Biochemist: The target is a beta-ketoacyl synthase-like N-terminal domain-containing protein: MSAASGPRVLAEARWPEPGDGAPPPVPGFVHSAFPPLVAAVADRCLTRRHGARPVPAGTRTAVVLVSASGDRASAEHVRATVAAGGRIGPLFFFQSVPNSVAGHIAARWGLDGPVVCLSPTGEPRADGTAEAELLLYDGDADEALLILIEQAPDGTPGEATAVLLGEGTP

The starting minibinder is: MLEDLKNLELEVEMRFGGLEVSLRFEVNEEKNTVTLTITYPDLGATYTYTYTEDEFKELEPYLPGFRFR

Backbone model:
């Protein structure tokens, strides 16, 4: 086993960065601030790497979304709605799960690799990087867009980091 | 679109804040409908909705994230 340096970081972005306001709205994602934050940081990172949409033809890019908190606002709405005897409809449901905004990003940028959404068991960036490494090693993708996102429980603004990873150099 | 779902009976398991959820599709080719079943096991809640093909188009923008390779 060689002492590889890990995957190459091709681009990185955060939201917020100095001077940022709220993430731009995303049509069809109107119930929580979580999806717009994901989309904003992803757009920033991919723009830094590729300039414009879509990613180059023939490049397969995976999305790996990691969150310990998840979309807290959406989960709380579900709990309250069920407790009150209400119904959760499909339009809310789809907005509330991270797969949907990850798919939005994938469609917007032509990201043809797998979409993986996971809860970390250890350090979020380490867990996400490990998943990305497997996808790159197995040949399932040429690049992996790792998104790390957390939402504060008390309404504090959320934060996100996007890291675009490529195959490492031994 | 309905043809792509025809062979799928999938559960999408997700965790966020400790809340599990699943989604299942059932295609009825005779009626040209899709039935969605949304389940929150931790809360003991299940919701079922039936869409015609035209009505289901409203949900199409969300579907790319539910395909794994």
């Amino acid at each position: 086993m060689s002492a590889a340096s890990g995957p190459r970081v091709l681009a990185e972005a955060r939201w917020p960065e100095p001077g940022d306001g709220a993430p731009p709205p995303v049509p069809g994602f109107v119930h929580s601030a979580f999806p717009p934050l994901v989309a904003a940081v992803a757009d920033r990172c991919l723009t830094r790497r590729h300039g414009a949409r879509p990613v180059p033809a023939g490049t397969r890019t995976a999305v790996v979304l990691v969150s310990a908190s998840g979309d807290r606002a959406s989960a709380e709405h579900v709990r309250a709605t069920v407790a009150a005897g209400g119904r959760i409809g499909p339009l809310f449901f789809f907005q509330s799960v991270p797969n949907s905004v990850a798919g939005h990003i994938a469609a917007r940028w032509g990201l043809d690799g797998p979409v993986v959404c996971l809860s970390p068991t250890g350090e979020p960036r380490a867990d996400g990087t490990a998943e990305a490494e497997l996808l790159l090693y197995d040949g399932d993708a040429d690049e992996a867009l790792l998104i790390l996102i957390e939402q504060a429980p008390d309404g504090t603004p959320g934060e996100a980091t996007a890291v675009l990873l490529g195959e490492g150099t031994p | 679109m309905l043809e792509d779902l025809k062979n799928l009976e999938l559960e999408v398991e997700m965790r966020f804040g400790g809340l599990e959820v699943s989604l299942r599709f059932e295609v009825n080719e005779e009626k040209n409908t899709v039935t969605l079943t949304i389940t929150y096991p931790d809360l003991g809640a299940t919701y079922t909705y039936t869409y015609t093909e035209d009505e289901f188009k409203e949900l199409e923008p969300y579907l790319p994230g539910f395909r794994f390779r």

What is the site like?

Structural biologist: It is largely helical, with the target's V78, V82, I88, P90, F93 and F94 forming a hydrophobic surface beside R79 and R87. The structures and outcomes here all come from computation, with no laboratory measurement behind them.

Biochemist: Would the A45I, Y49A design bind better or worse than the start?

Structural biologist: Worse, by prediction, so the start remains the working design. I45 still touches target V82, but A49 loses the tyrosine's packing along target R87 to P90 and its hydrogen bonds to R87 and the I88 backbone. That loss is the likelier cause, though neither substitution is isolated.

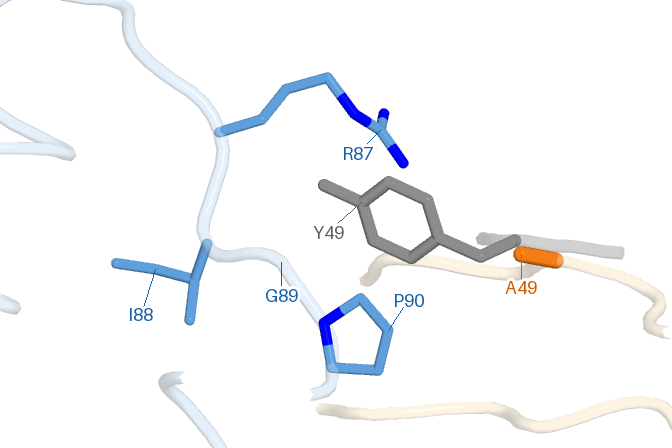
Y49A beside target R87 to P90, with the old side chain gray, the new orange and target residues blue. The close-ups each come from a single predicted structure, whose polar contacts are dashed; the discussion ignores those that don't recur across predictions.

Biochemist: Do Y47F and P64H reduce affinity?

Structural biologist: No, predicted affinity stays about level, and neither is kept. F47 loses a hydrogen bond to the target's G86 backbone, retains R87 and I88, and adds V82. H64 reaches target A107 as well as G103.

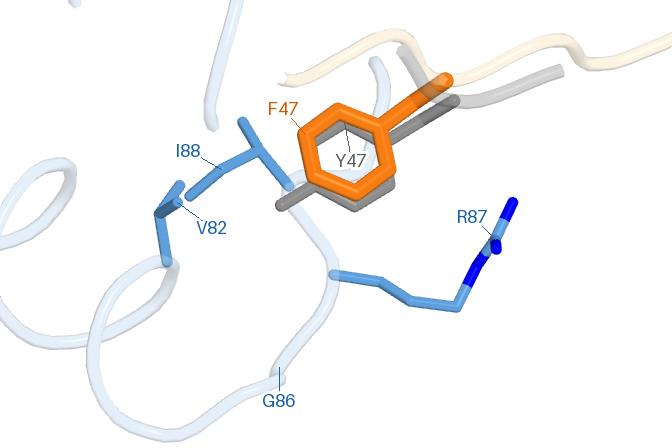
Y47F with target V82, G86, R87 and I88.

Biochemist: Does F16V give the target a stronger partner?

Structural biologist: Yes, a stronger predicted partner, and it becomes the working design. F16 lies against target G70 and V97, whereas valine meets S74, A75, S96 and V97. The smaller, branched side chain probably fits this spot better.

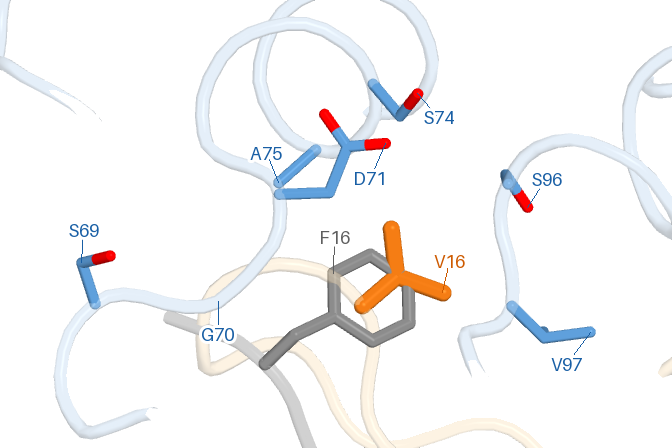
F16V among target G70, S74, A75, S96 and V97.

Biochemist: If the binder carried N32K, would binding strengthen?

Structural biologist: No, modelled binding stays about the same, so N32 remains. Neither side chain at this third-strand position makes lasting contact with the target.

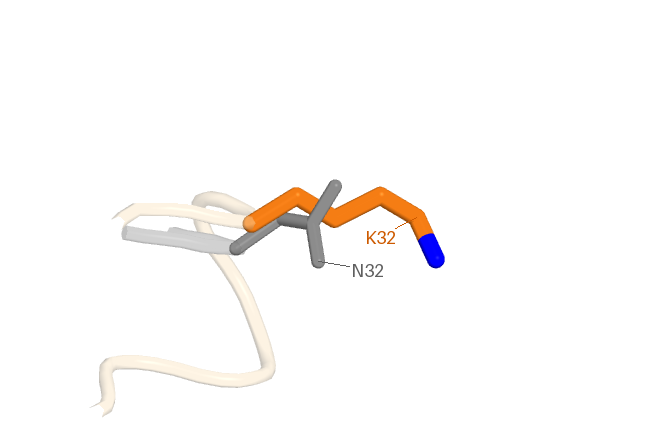
N32K, with no target residue near enough to draw.

Biochemist: Would M14R with V16L bind better or worse than the working design?

Structural biologist: Worse, in the prediction, so both are dropped. R14 gives up methionine's contacts with target F93, V97 and N99, while L16 leaves valine's spot for target P98, C117 and L118. Either the charge or the extra bulk could be responsible.

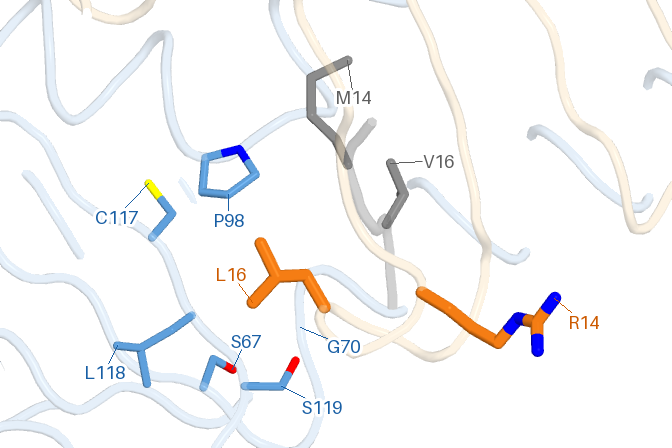
V16L and M14R near target P98, C117, L118 and S119, with the old binder overlaid on the new pose.

Biochemist: Do R15G and Y47R reduce affinity?

Structural biologist: Yes, predicted affinity falls sharply, and neither is kept. R47 preserves the hydrogen bond to target G86 but loses the ring's packing on R87 and I88, and brings like charges together. Binder position 15 only grazes the target, though glycine could loosen its strand.

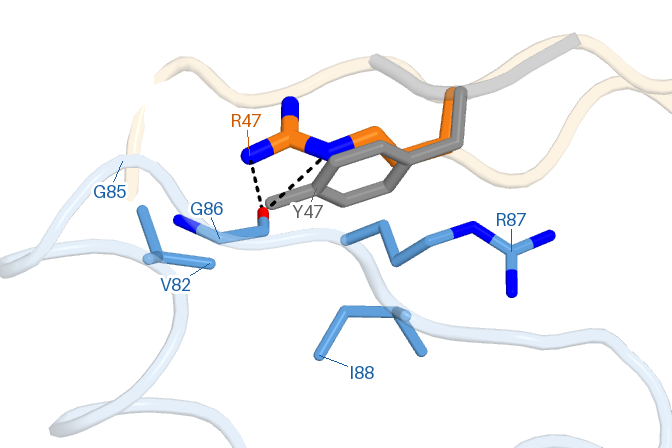
Y47R beside target V82, G86, R87 and I88.

Biochemist: Do G18D and L23V make a stronger partner?

Structural biologist: Yes, by prediction, and both enter the working design. The loop glycine only brushes target S69, while D18 forms a salt bridge with target R79. V23 keeps target F93 but releases F94. The charge pair is a plausible explanation, although the substitutions are not separated.

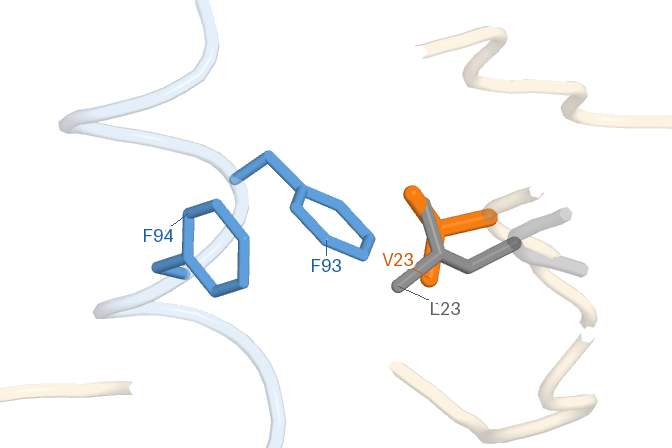
L23V next to target F93 and F94.

Biochemist: With E20R and Y47F, would binding get stronger?

Structural biologist: No, it is expected to stay about the same, and neither is adopted. Binder position 20 has no stable contact with either charge, and F47 again trades the bond to target G86 for contact with V82.

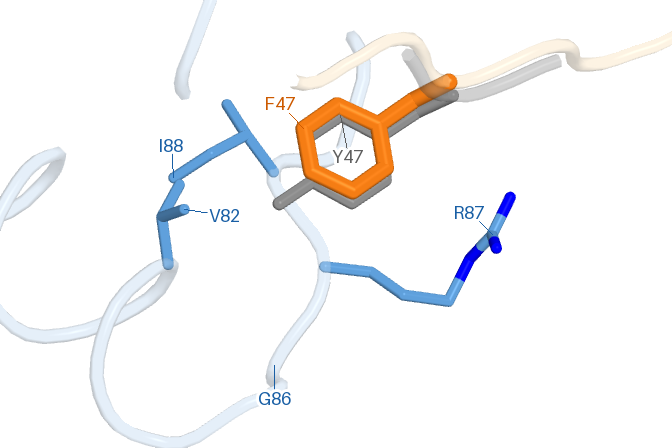
Y47F near target V82 and G86 to I88.

Biochemist: Would Y40R bind better or worse?

Structural biologist: Far worse, as modelled, so Y40 stays. From the third strand, its ring rests on target V78 and I88. Arginine merely skims V78 and F93, and the whole binder shifts. A flexible, charged side chain seems ill suited to this greasy patch.

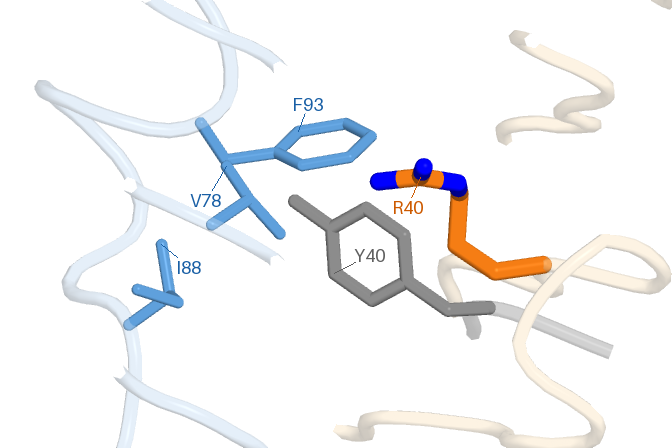
Y40R with target V78, I88 and F93.

Biochemist: Do V23T and Y47F reduce affinity?

Structural biologist: Yes, computed affinity drops, and both are discarded. T23 still touches target F93, but brings a hydroxyl to a hydrophobic contact, and binder I38 loses target P90. F47 makes its usual trade, so threonine is the likelier cause.

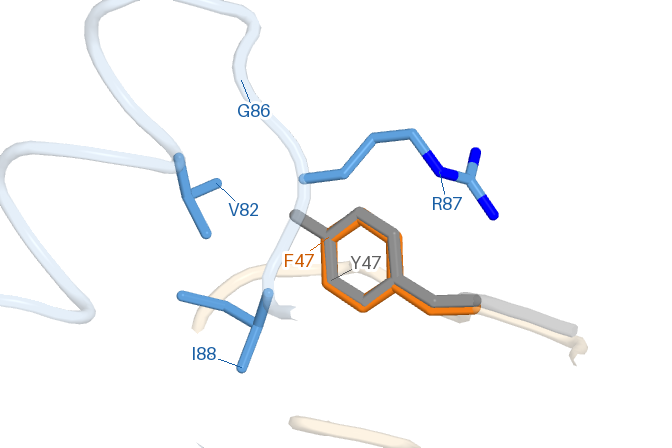
Y47F alongside target V82, G86, R87 and I88.

Biochemist: Does Y47F alone give a stronger partner?

Structural biologist: No, an equivalent one by prediction, so the working design stands. The ring covers target V82, R87 and I88, and the bond to G86 appears dispensable. This also points to V23T as the liability in the previous design.

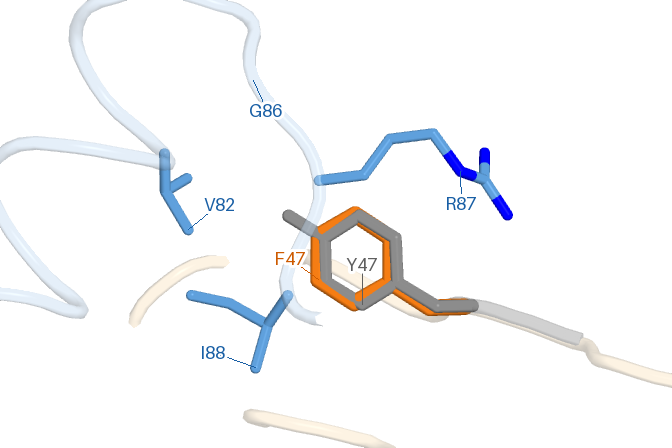
Y47F facing target V82 and G86 to I88.

Biochemist: If the binder carried F25S, would binding strengthen?

Structural biologist: No, it is predicted to weaken, so F25 stays. This second-strand ring leans on target F94, and the small, polar serine loses that contact, probably leaving the aromatic surface less covered.

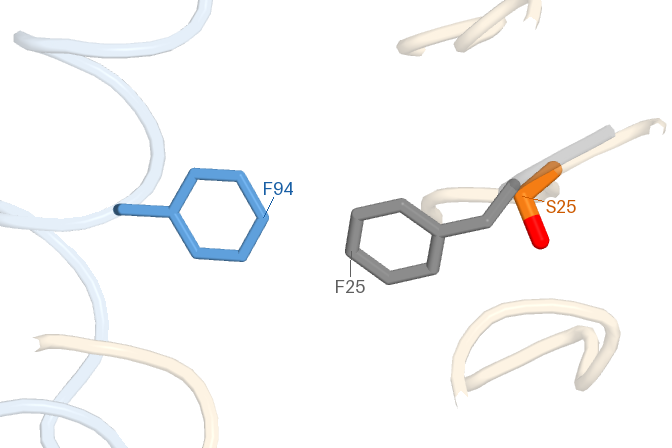
F25S beside target F94.

Biochemist: Would V12Q with Y47F bind better or worse?

Structural biologist: Better, in the prediction, and both are carried forward. V12, on the first strand, hardly reaches target N99, and Q12 has no persistent contact. F47 behaves as before, while binder L36, L43 and L63 gain target P90, R79 and F94, respectively. Since Y47F alone is neutral, V12Q or the combination appears responsible, but glutamine's own contacts don't explain why.

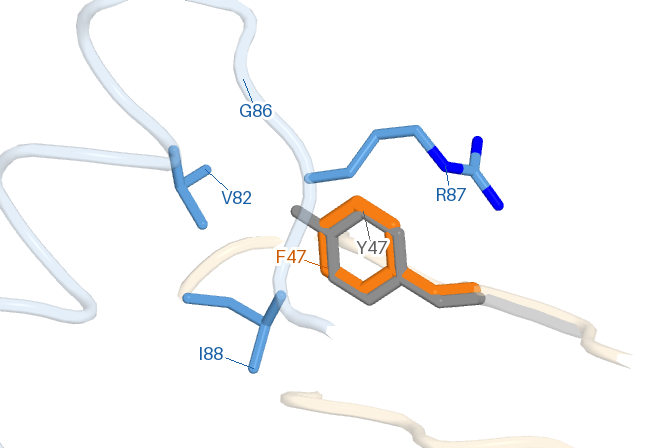
Y47F shown with target V82, G86, R87 and I88.

Biochemist: Do V16S and Y62I reduce affinity?

Structural biologist: Yes, the predicted drop is large, and neither is kept. S16 hydrogen-bonds to the target's S96 backbone but loses S74 and A75. In the binder's second helix, I62 retains target F29, F94 and S100 but loses Q95 and the hydrogen bond to G28. Both substitutions shed packing, so either may contribute.

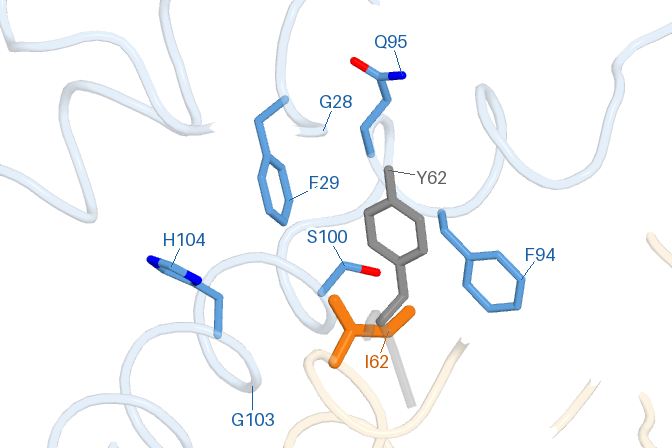
Y62I among target G28, F29, F94, Q95 and S100.

Biochemist: Do Y40L and Y62Q give the target a stronger partner?

Structural biologist: No, a far weaker one as computed, so both tyrosines stay. L40 touches target F93 instead of V78 and I88. Q62 meets only target L91, abandoning the ring's whole neighborhood. Broad aromatic side chains seem to suit these sites, though their shares of the loss are unresolved.

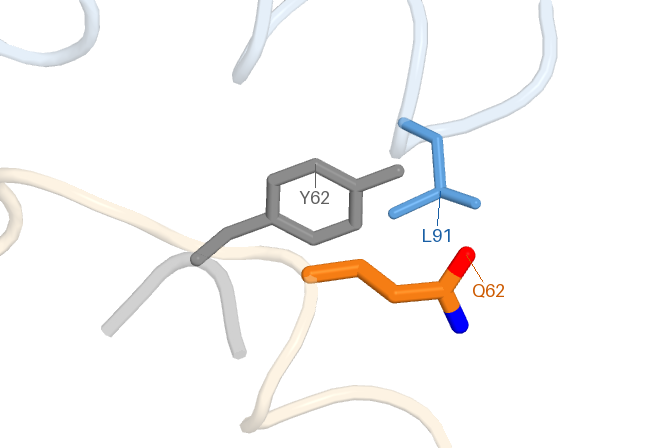
Y62Q near target L91, with the old binder overlaid on the new pose.

Biochemist: With L36F and F66D, would binding get stronger?

Structural biologist: No, modelled binding weakens greatly, and both are rejected. F36 keeps leucine's contacts with target P90 and F94. D66, in the binder's tail, loses the ring's hold on target F93, F94, V97 and N99. Putting a charge at that largely hydrophobic patch is the more probable cause, though it is not isolated.

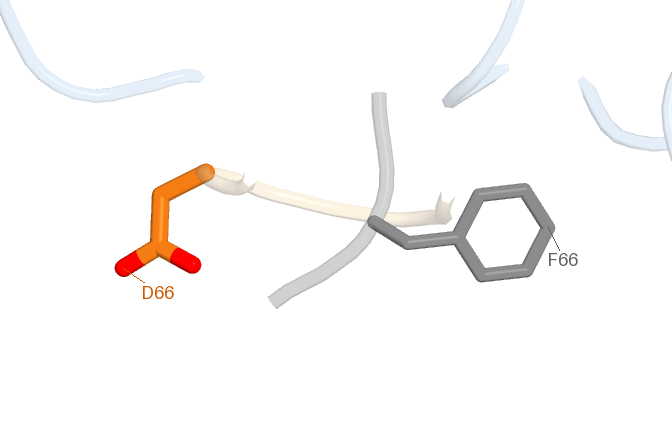
F66D, with the old binder overlaid on the new pose and no target residue near enough to draw.

Biochemist: Would F47I bind better or worse?

Structural biologist: Worse, by prediction, so F47 stays. Isoleucine loses target V82 and only grazes R87 and I88. With tyrosine and phenylalanine performing alike, this fourth-strand position seems to need a ring's reach and flat face.

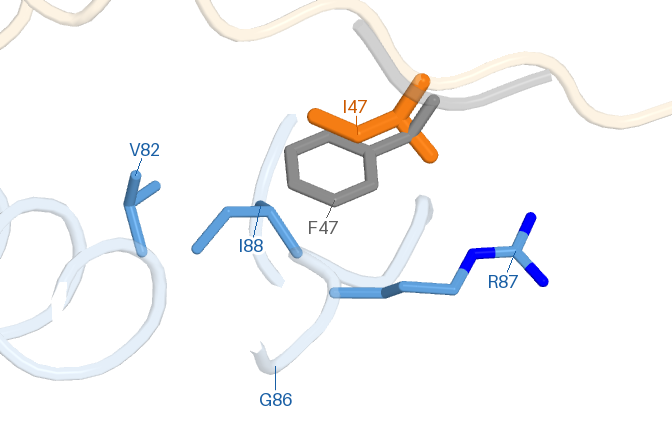
F47I beside target V82, G86, R87 and I88.

Biochemist: Which design is best overall?

Structural biologist: The one carrying V12Q, F16V, G18D, L23V and Y47F. It has a confidently modelled interface and is predicted to bind far better than the start: MLEDLKNLELEQEMRVGDLEVSVRFEVNEEKNTVTLTITYPDLGATFTYTYTEDEFKELEPYLPGFRFR

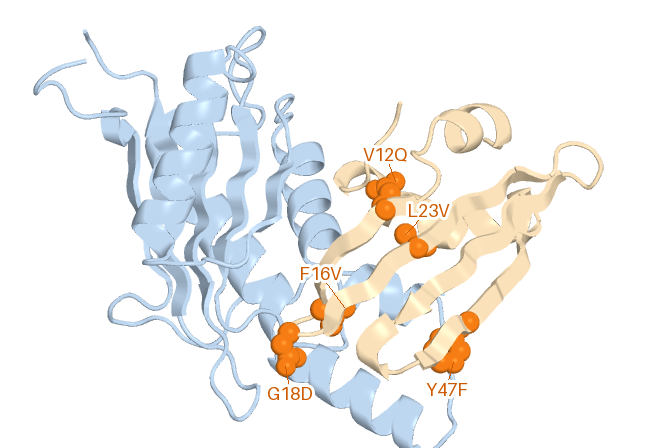
The final complex, with the target pale blue, the binder pale orange and side chains that differ from the start as orange spheres.

Biochemist: What does this target want from a binder?

Structural biologist: The predictions favor a broad hydrophobic face rich in aromatics. Binder Y40, Y49 and either F or Y at 47 cover the target's V78, V82 and R87 to P90, while binder F25, Y62 and F66 gather around target F94. They also favor compact valine at 16, nonpolar residues at 14 and 23 against target F93, and probably aspartate at 18 opposite target R79. Glutamine at 12 is favored alongside F47, for unclear reasons.

They disfavor shrinking those interface rings or putting charged or small polar side chains on the hydrophobic face. That evidence is most direct at binder positions 25, 40 and 47, while the case for 14, 18, 49, 62 and 66 rests on paired substitutions.